# Tuning a nanobody against a bacterial immunity protein

The target is the contact-dependent growth inhibition system immunity protein from Burkholderiales, possibly a single domain of it.

Target sequence: MLDFWGGSVMGVHRILRCLFSACLNQDFDLIFGTADDAIRAFFDHGSRDEVLAAIEEIRAIVNMNLQESEAQKLILEDLGSCYYYPADWPSAALWLNHVVGLLGG

The starting binder is a nanobody (VHH), and both chains are numbered sequentially from their first residue.

Starting design: EVQLVESGGGLVQPGGSLRLSCAASDYISSIDEAGWYRQAPGKGREFVAAINIVGNTNYADSVKGRFTISRDNSKNTVYLQMNSLRAEDTAVYYCAAVSGGRPPKSYWGQGTQVTVSS

This is the structural model for those sequences.
């Protein structure tokens, strides 16, 4: 039985968790080349509804206005991204807004 | 060493307006993504607005409808138009950006003070 945080957090960010854990998995650079190309593959192969849902979930996260350490935990641990965005991006919000751009948003 | 430089901060009355600008101190390749953050005394840094390379924007709920982020690609400059300012908007405002090089390189500004006094 899912507890509150497991079911609630997973349900709110379901599409984004799928995107990050599947497309930005531990082998994303071997499979896709770059994190951007992994996101583009999701755009190319995902349904329109899934892409729109991912955009809305990203915007909801940015609007939570999390401290950077909280955003890193959410993205890298809870949502399962193996792409370590802090190495290339000054904040989660800038990287996530970039991802929205890649998804056509 | 390249840094972002914010300008346009200052003291303003509630309900007033300010426009912040953000530009590089020296040459960088194109700014691909940029955003504004703010930090009030004793608080953590808070996201305000972002604009991506295609011009799509995102705003914190607290500023939506009052603040507008924009960019001028010919000047490699990012702006924040702040209208209907409130006391709770008082903070140091920081610009952050990513250049389009490979690898991408991130930059922060040193901040500009905005004070909204009643």
């Amino acid at each position: 039985m899912l507890d509150f945080w497991g079911g609630s957090v997973m349900g709110v960010h379901r599409i984004l968790r799928c995107l990050f854990s599947a497309c930005l998995n531990q082998d994303f650079d071997l499979i896709f080349g770059t994190a951007d190309d992994a996101i583009r593959a999701f755009f190319d192969h995902g349904s329109r509804d899934e892409v729109l849902a991912a955009i809305e979930e990203i915007r909801a996260i940015v609007n939570m206005n999390l401290q950077e350490s909280e955003a890193q935990k959410l993205i890298l641990e809870d949502l399962g991204s193996c792409y370590y965005y802090p190495a290339d991006w000054p904040s989660a919000a800038l990287w996530l807004n970039h991802v929205v751009g890649l998804l056509g948003g | 060493e390249v840094q972002l430089v914010e300008s346009g901060g200052g003291l303003v009355q509630p309900g007033g307006s300010l426009r912040l600008s953000c530009a590089a101190s020296d040459y960088i390749s194109s700014i691909d993504e940029a955003g504004w953050y703010r930090q009030a005394p004793g608080k953590g840094r808070e996201f305000v607005a972002a604009i991506n390379i295609v011009g799509n924007t995102n705003y914190a709920d607290s500023v939506k409808g009052r603040f507008t982020i924009s960019r001028d690609n010919s000047k490699n400059t990012v702006y924040l138009q702040m209208n209907s300012l409130r006391a709770e908007d008082t903070a140091v405002y920081y610009c952050a950006a990513v250049s389009g090089g490979r690898p991408p390189k991130s930059y922060w500004g040193q901040g500009t003070q905005v004070t909204v006094s009643s």

The structures, and every statement that one design bound better or worse than another, came from computation; no experiment has tested them.

## 1. N to Y at position 58

Position 58 lies in CDR2. The complex between the target and the N58Y variant was predicted to bind about as tightly as the incumbent, here the starting design, which was kept. The binder's N58 had made only slight contact with the target's V62 and N97. Y58 did visibly more: its side chain hydrogen-bonded to the backbone of the target's R59 and packed against R59 and V62. A larger aromatic side chain can cover more surface, but the extra contacts brought no predicted gain, perhaps because this spot lies at the margin of what matters.

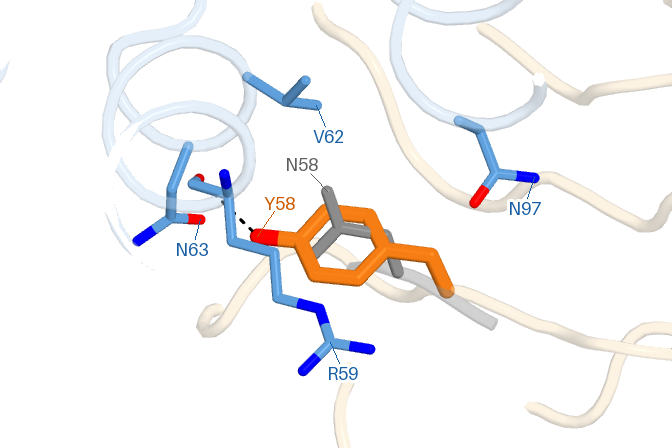
Close-up of N58Y, with the old side chain in gray, the new one in orange and the target's R59, V62, N63 and N97 in blue. Here and below, any dashes link polar atoms that lie close in one sampled model; the description keeps to bonds found in a majority of the models.

## 2. I to V at position 51

This CDR2 replacement trimmed one carbon from a greasy side chain. I51V yielded a binder predicted to grip the target just as firmly as the incumbent, which stayed in place. Both I51 and V51 only grazed the target's N97. The two side chains are alike in character and close in size, which probably explains the level result.

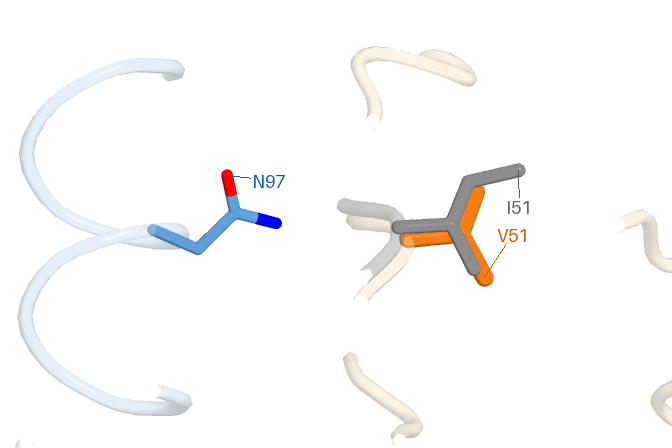
Close-up of I51V beside the target's N97.

## 3. V to L at position 98

Position 98 is in CDR3. For V to L here, predicted binding was weakened relative to the incumbent, so the valine was retained. V98 had packed against the target's W89 and P90. The model gave no placement of L98 that could be trusted, so its contacts can't be read. Leucine is just as greasy as valine but larger, so a likely reason is that the space beside W89 and P90 suited the smaller side chain.

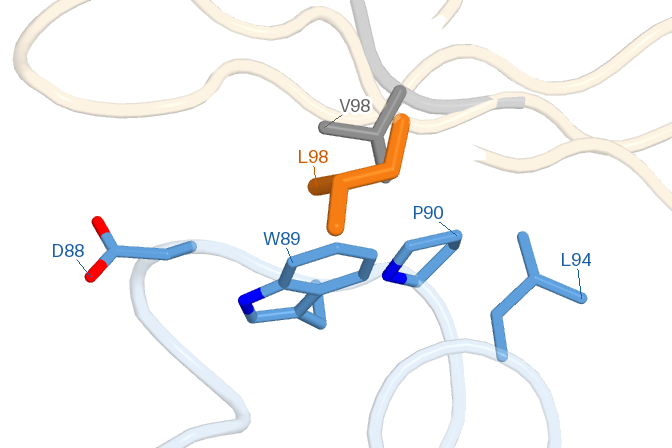
Close-up of V98L, the variant laid onto the earlier design's pose, with the target's D88, W89, P90 and L94.

## 4. A to N at position 50

This replacement, in CDR2, exchanged a small nonpolar residue for a larger polar one. The verdict on A50N was destabilizing for binding, as a prediction, and the incumbent went forward unchanged. A50 had packed against the target's N97. With N50 the modelled complex was too uncertain to show what took the place of that contact. The added bulk may have been hard to accommodate so close to the target, though added polarity can't be separated from size here.

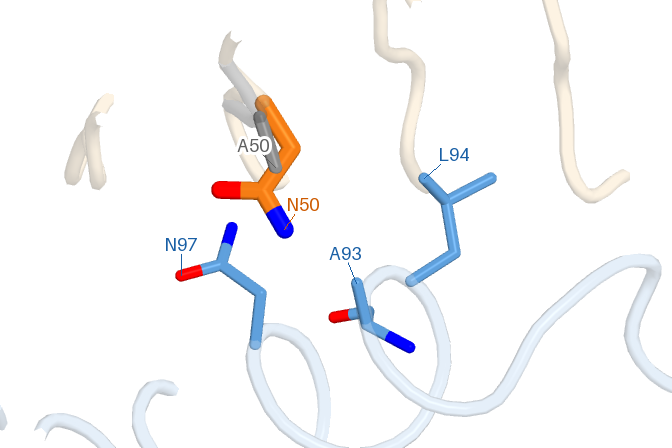
Close-up of A50N, the variant laid onto the earlier design's pose, with the target's A93, L94 and N97.

## 5. N to D at position 56

Position 56 is also in CDR2, and the replacement swapped a neutral amide for a negatively charged acid of nearly the same size. The N56D variant was expected to bind the target as well as the incumbent, and it was not carried forward. The side chain of N56 had hydrogen-bonded to the backbone of the target's G105. D56 lost that bond and made only light contact with N97 and G101. Since predicted binding held, the bond to G105 probably contributed little.

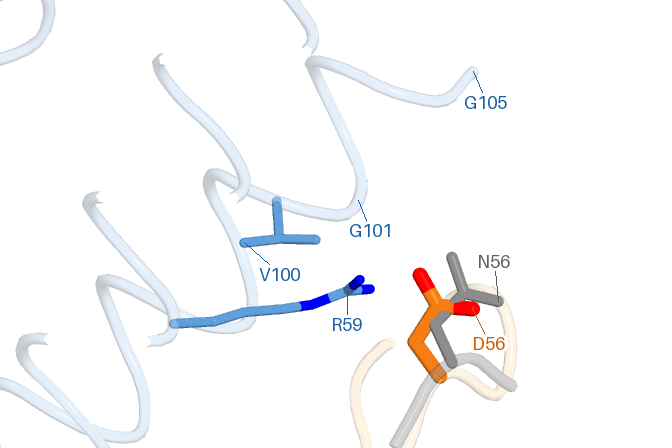
Close-up of N56D, with the target's R59, V100, G101 and G105.

## 6. T to S at position 57

T57S, next door in CDR2, removed a methyl group and kept the hydroxyl. The complex with this variant was predicted to be as tight as the incumbent's, and the incumbent stood. Neither T57 nor S57 held any lasting contact with the target. A small change at a residue that doesn't touch its partner would be expected to matter little.

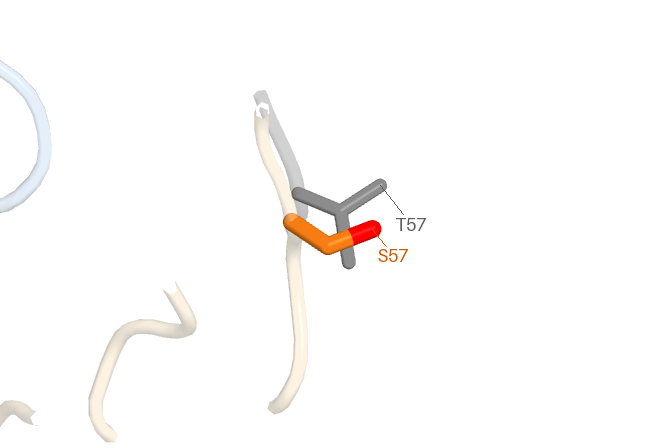
Close-up of T57S, where no target residue is close enough to be drawn.

## 7. S to G at position 106

Position 106 sits late in CDR3, and this replacement removed the side chain altogether. S106G yielded a binder predicted to grip the target more firmly than the incumbent, and it became the new incumbent. S106 had packed against the target's W89 and P90, whereas G106 made only light contact with D88 and P90. On those contacts alone one would not have expected a gain. Glycine's small size may have let the loop settle better against the target, but the contacts don't establish that.

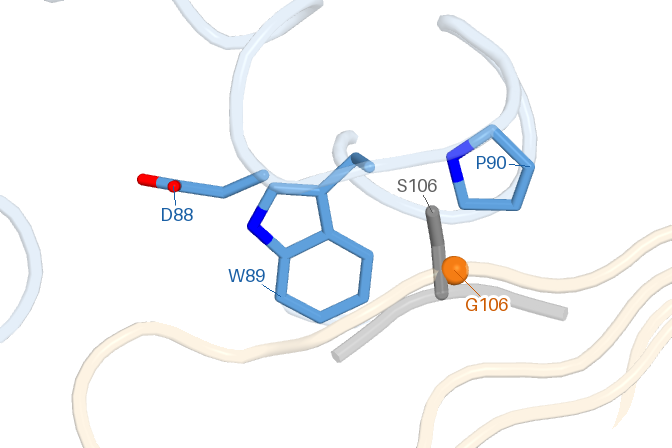
Close-up of S106G, with the target's D88, W89 and P90.

## 8. P to L at position 103

This CDR3 replacement was made on the design carrying G106. For P to L at position 103, predicted binding was greatly weakened relative to the incumbent, and the proline was kept. P103 itself had only brushed the target's D88, so the size of the loss was out of proportion to the contact. No reliable placement emerged for L103. Proline stiffens a backbone and leucine does not, so P103 may have mattered mainly by holding the loop in shape.

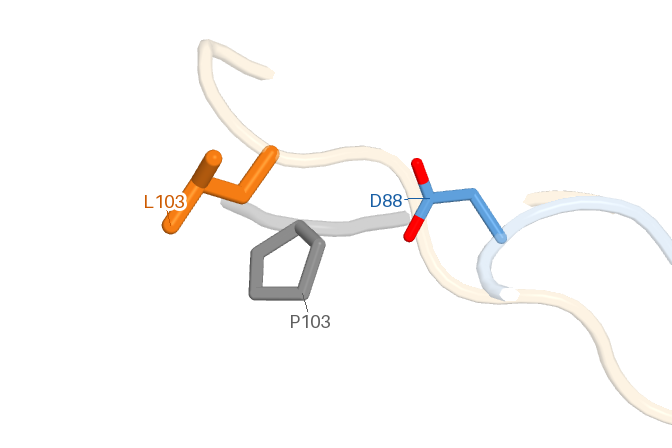
Close-up of P103L, with the target's D88.

## 9. G to L at position 100

Here, near the middle of CDR3, a residue with no side chain gave way to a large greasy one. The verdict on G100L was strongly stabilizing for binding, again as a prediction, and it became the new incumbent. G100 had made no lasting contact with the target. L100 packed against the target's W89 and H98, two residues already touched by the binder's E33. The likely reason is plain: a nonpolar side chain now covered aromatic surface that glycine had left uncovered.

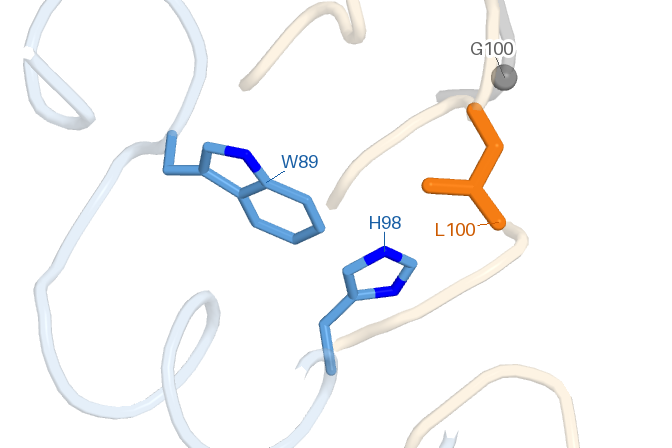
Close-up of G100L, with the target's W89 and H98.

## 10. I to G at position 51

Position 51 in CDR2 came up again, this time losing its side chain entirely. The I51G variant was expected to bind the target far less tightly than the incumbent, and it was dropped. Direct contact hardly changed, since I51 and G51 both just grazed the target's N97. The difference appeared next door: the binder's N52 lost its packing against N97 and its side-chain hydrogen bond to the N97 backbone. A new hydrogen bond between the binder's E46 and the target's N65 did not make up for this. Glycine is flexible and fills no space, so it may have failed to hold N52 in position.

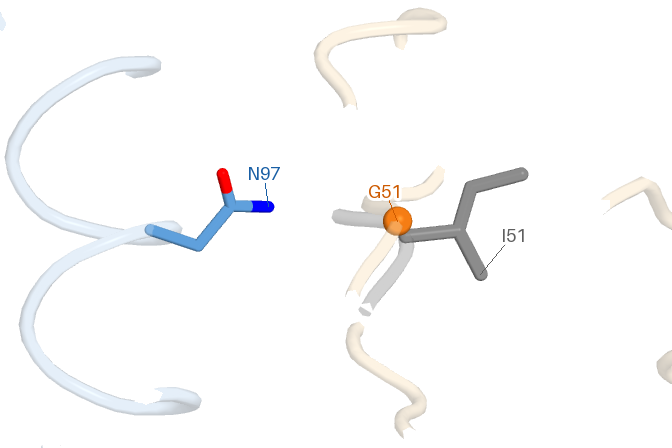
Close-up of I51G, with the target's N97.

## 11. E to Y at position 33

Position 33, in CDR1, went from a negatively charged acid to a bulky, neutral aromatic. The complex between the target and the E33Y variant was predicted to be far weaker than the incumbent's, and E33 was retained. E33 had packed against the target's W89 and H98 and hydrogen-bonded to H98. Y33 could not be placed with confidence. The loss of the acid group that met H98 is the likeliest cause, though the larger ring may also have fitted poorly.

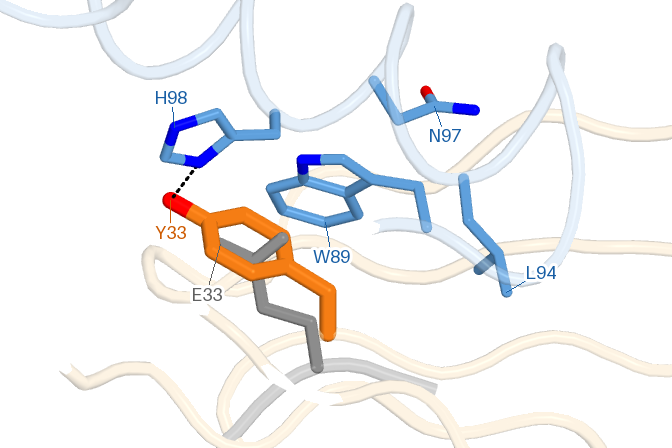
Close-up of E33Y, with the target's W89, L94, N97 and H98.

## 12. S to R at position 99

This CDR3 replacement put a long, positively charged side chain where a small polar one had been. S99R yielded a binder predicted to grip the target more firmly than the incumbent, and it was carried forward as the new one. Neither S99 nor R99 made a lasting contact with the target, so the contacts leave this gain unexplained.

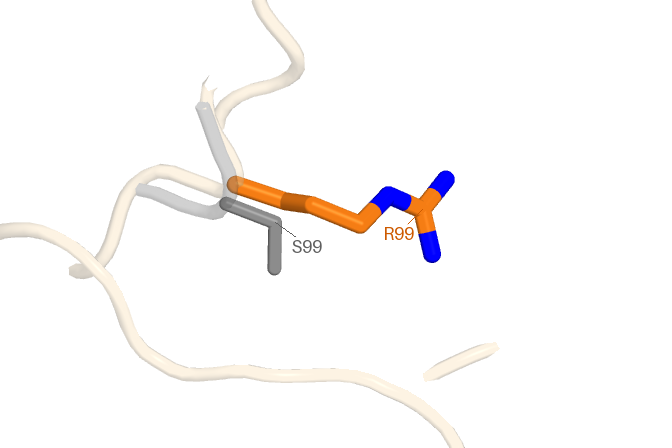
Close-up of S99R, where no target residue is close enough to be drawn.

## 13. S to F at position 29

For S to F at position 29, in CDR1, predicted binding was essentially unchanged relative to the incumbent, which remained. The replacement swapped a small polar residue for a large aromatic one, yet neither S29 nor F29 settled against the target. The position is probably too far from the interface for the added ring to find a partner.

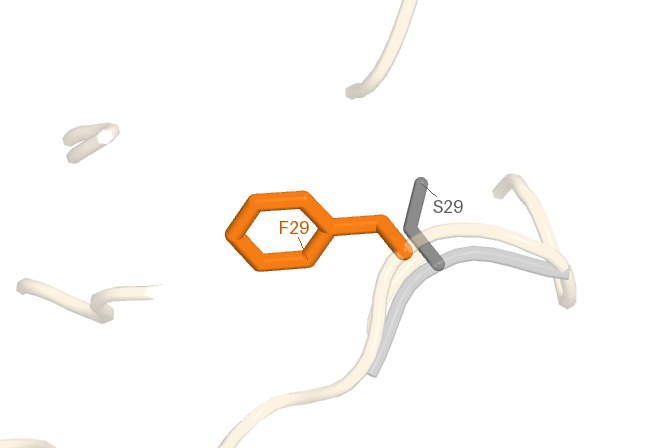
Close-up of S29F, where no target residue is close enough to be drawn.

## 14. I to T at position 28

I28T, one residue earlier in CDR1, traded a greasy side chain for a more polar one. The verdict was neutral for binding, as predicted, and the incumbent was kept. Neither I28 nor T28 had a steady contact with the target, which fits the lack of effect.

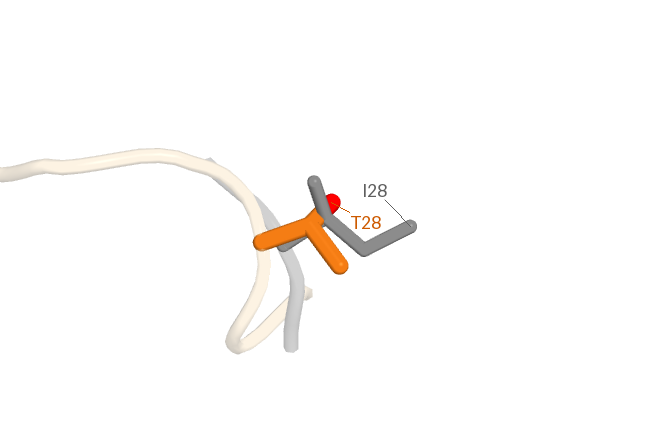
Close-up of I28T, where no target residue is close enough to be drawn.

## 15. A to Y at position 97

Position 97 lies at the start of CDR3, and the replacement set a large aromatic in place of a very small residue. The A97Y variant was expected to bind the target less tightly than the incumbent, so it went no further. A97 had lightly touched the target's P90 and L94; Y97 kept only a light touch on P90. Elsewhere, the backbone hydrogen bond between the binder's G106 and the target's D88 disappeared, while the binder's E46 gained a hydrogen bond to N65. The bulk of tyrosine may have shifted the loop enough to cost the bond at D88.

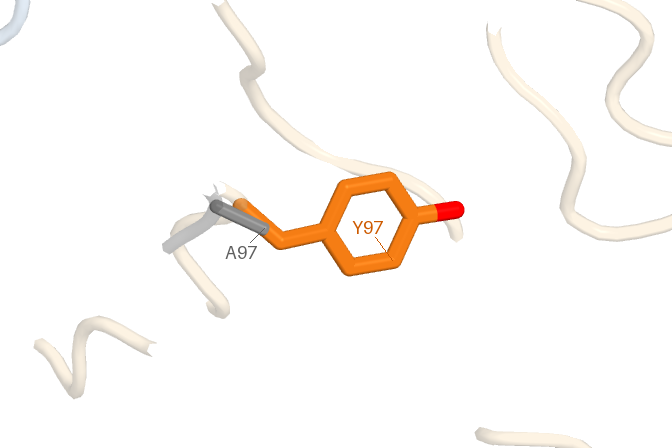
Close-up of A97Y, where no target residue is close enough to be drawn.

## 16. E to D at position 33

Position 33 returned with a milder replacement, one that shortened the side chain but kept its negative charge. The complex with the E33D variant was predicted to be as tight as the incumbent's, and E33 stayed. D33 kept the hydrogen bond to the target's H98 and the packing against W89, giving up only the packing against H98. Taken with the large loss for tyrosine, this suggests that the acid group mattered more than its exact reach.

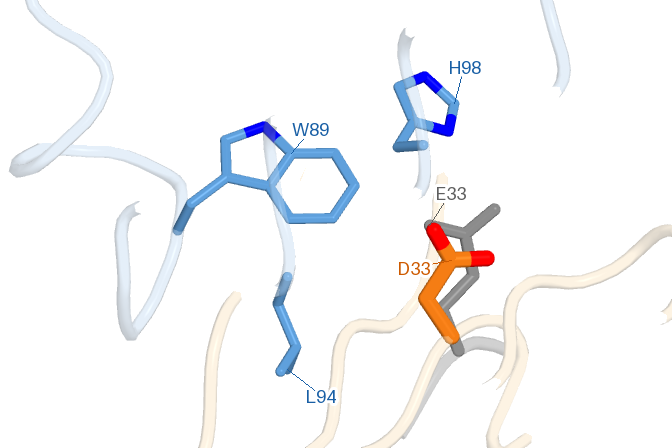
Close-up of E33D, with the target's W89, L94 and H98.

## 17. I to R at position 51

The last replacement put a long, charged side chain at position 51 in CDR2. I51R yielded a binder predicted to grip the target just as firmly as the incumbent, which was kept. R51, like I51, only grazed the target's N97. Some distance away, the binder's R102 lost its packing against the target's T34 and came near R40, which carries the same charge. Arginine differs greatly from isoleucine but still has a substantial side chain, unlike glycine, which may be why this position tolerated it.

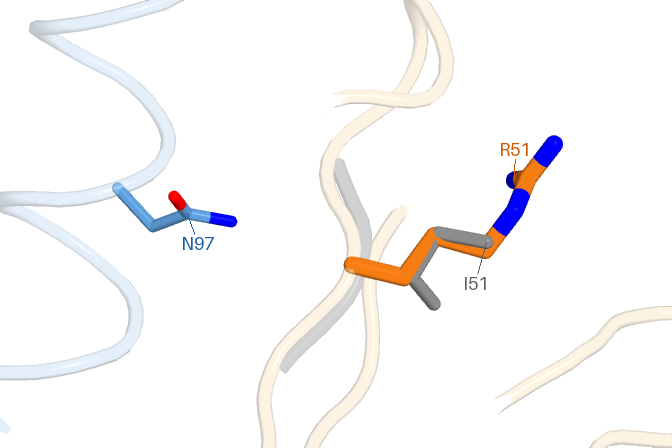
Close-up of I51R, with the target's N97.

## The final design

The best design was the one reached with S99R, which carried three replacements from the start: S106G, G100L and S99R. It was predicted to bind far more tightly than the starting design.

Final design: EVQLVESGGGLVQPGGSLRLSCAASDYISSIDEAGWYRQAPGKGREFVAAINIVGNTNYADSVKGRFTISRDNSKNTVYLQMNSLRAEDTAVYYCAAVRLGRPPKGYWGQGTQVTVSS

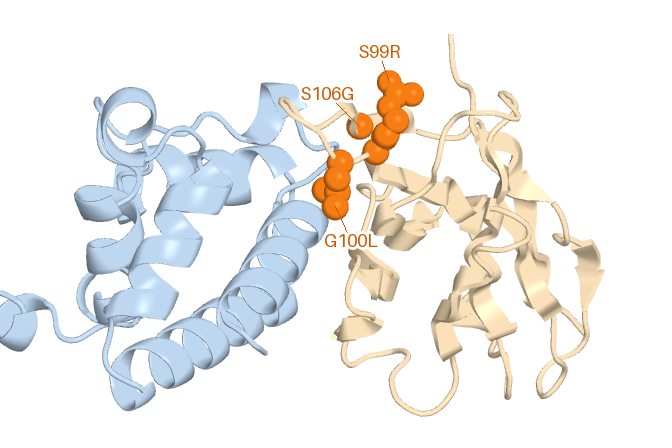
The whole final complex, with the target in pale blue, the binder in pale orange, and the side chains that differ from the start as orange spheres.

## What this target wants from a binder

The predictions favor a binder that closes around the target's W89, P90 and H98. At position 100, leucine was much better than glycine, so a greasy side chain that covers W89 and H98 is the clearest gain to copy. At position 33 the target seems to want an acid facing H98: glutamate and aspartate did equally well, and tyrosine did far worse. At position 98, valine against W89 and P90 was favored over leucine.

Small residues were preferred at several close-packed points. Alanine did better than asparagine at position 50 and better than tyrosine at position 97, and glycine did better than serine at position 106. Proline at position 103 is worth keeping, since leucine there was predicted to be very costly.

Position 51 needs a side chain but is not fussy about which: isoleucine, valine and arginine were level, and only glycine failed. Its neighbor N52, which holds N97, was never replaced, so its importance is inferred. The same caution applies to R102, which forms a salt bridge with the target's D37 in the final model, and to the framework residues Y37, F47 and W108, which pack against the target.

Arginine at position 99 is favored over serine, though without a contact to explain it. Positions 28, 29, 56, 57 and 58 accepted the replacements tried without a predicted change, so they offer room for adjustments made for other reasons. What the predictions advise against is bulk at positions 50 and 97, the loss of the acid at position 33, and changes that could loosen the loops at positions 51 and 103.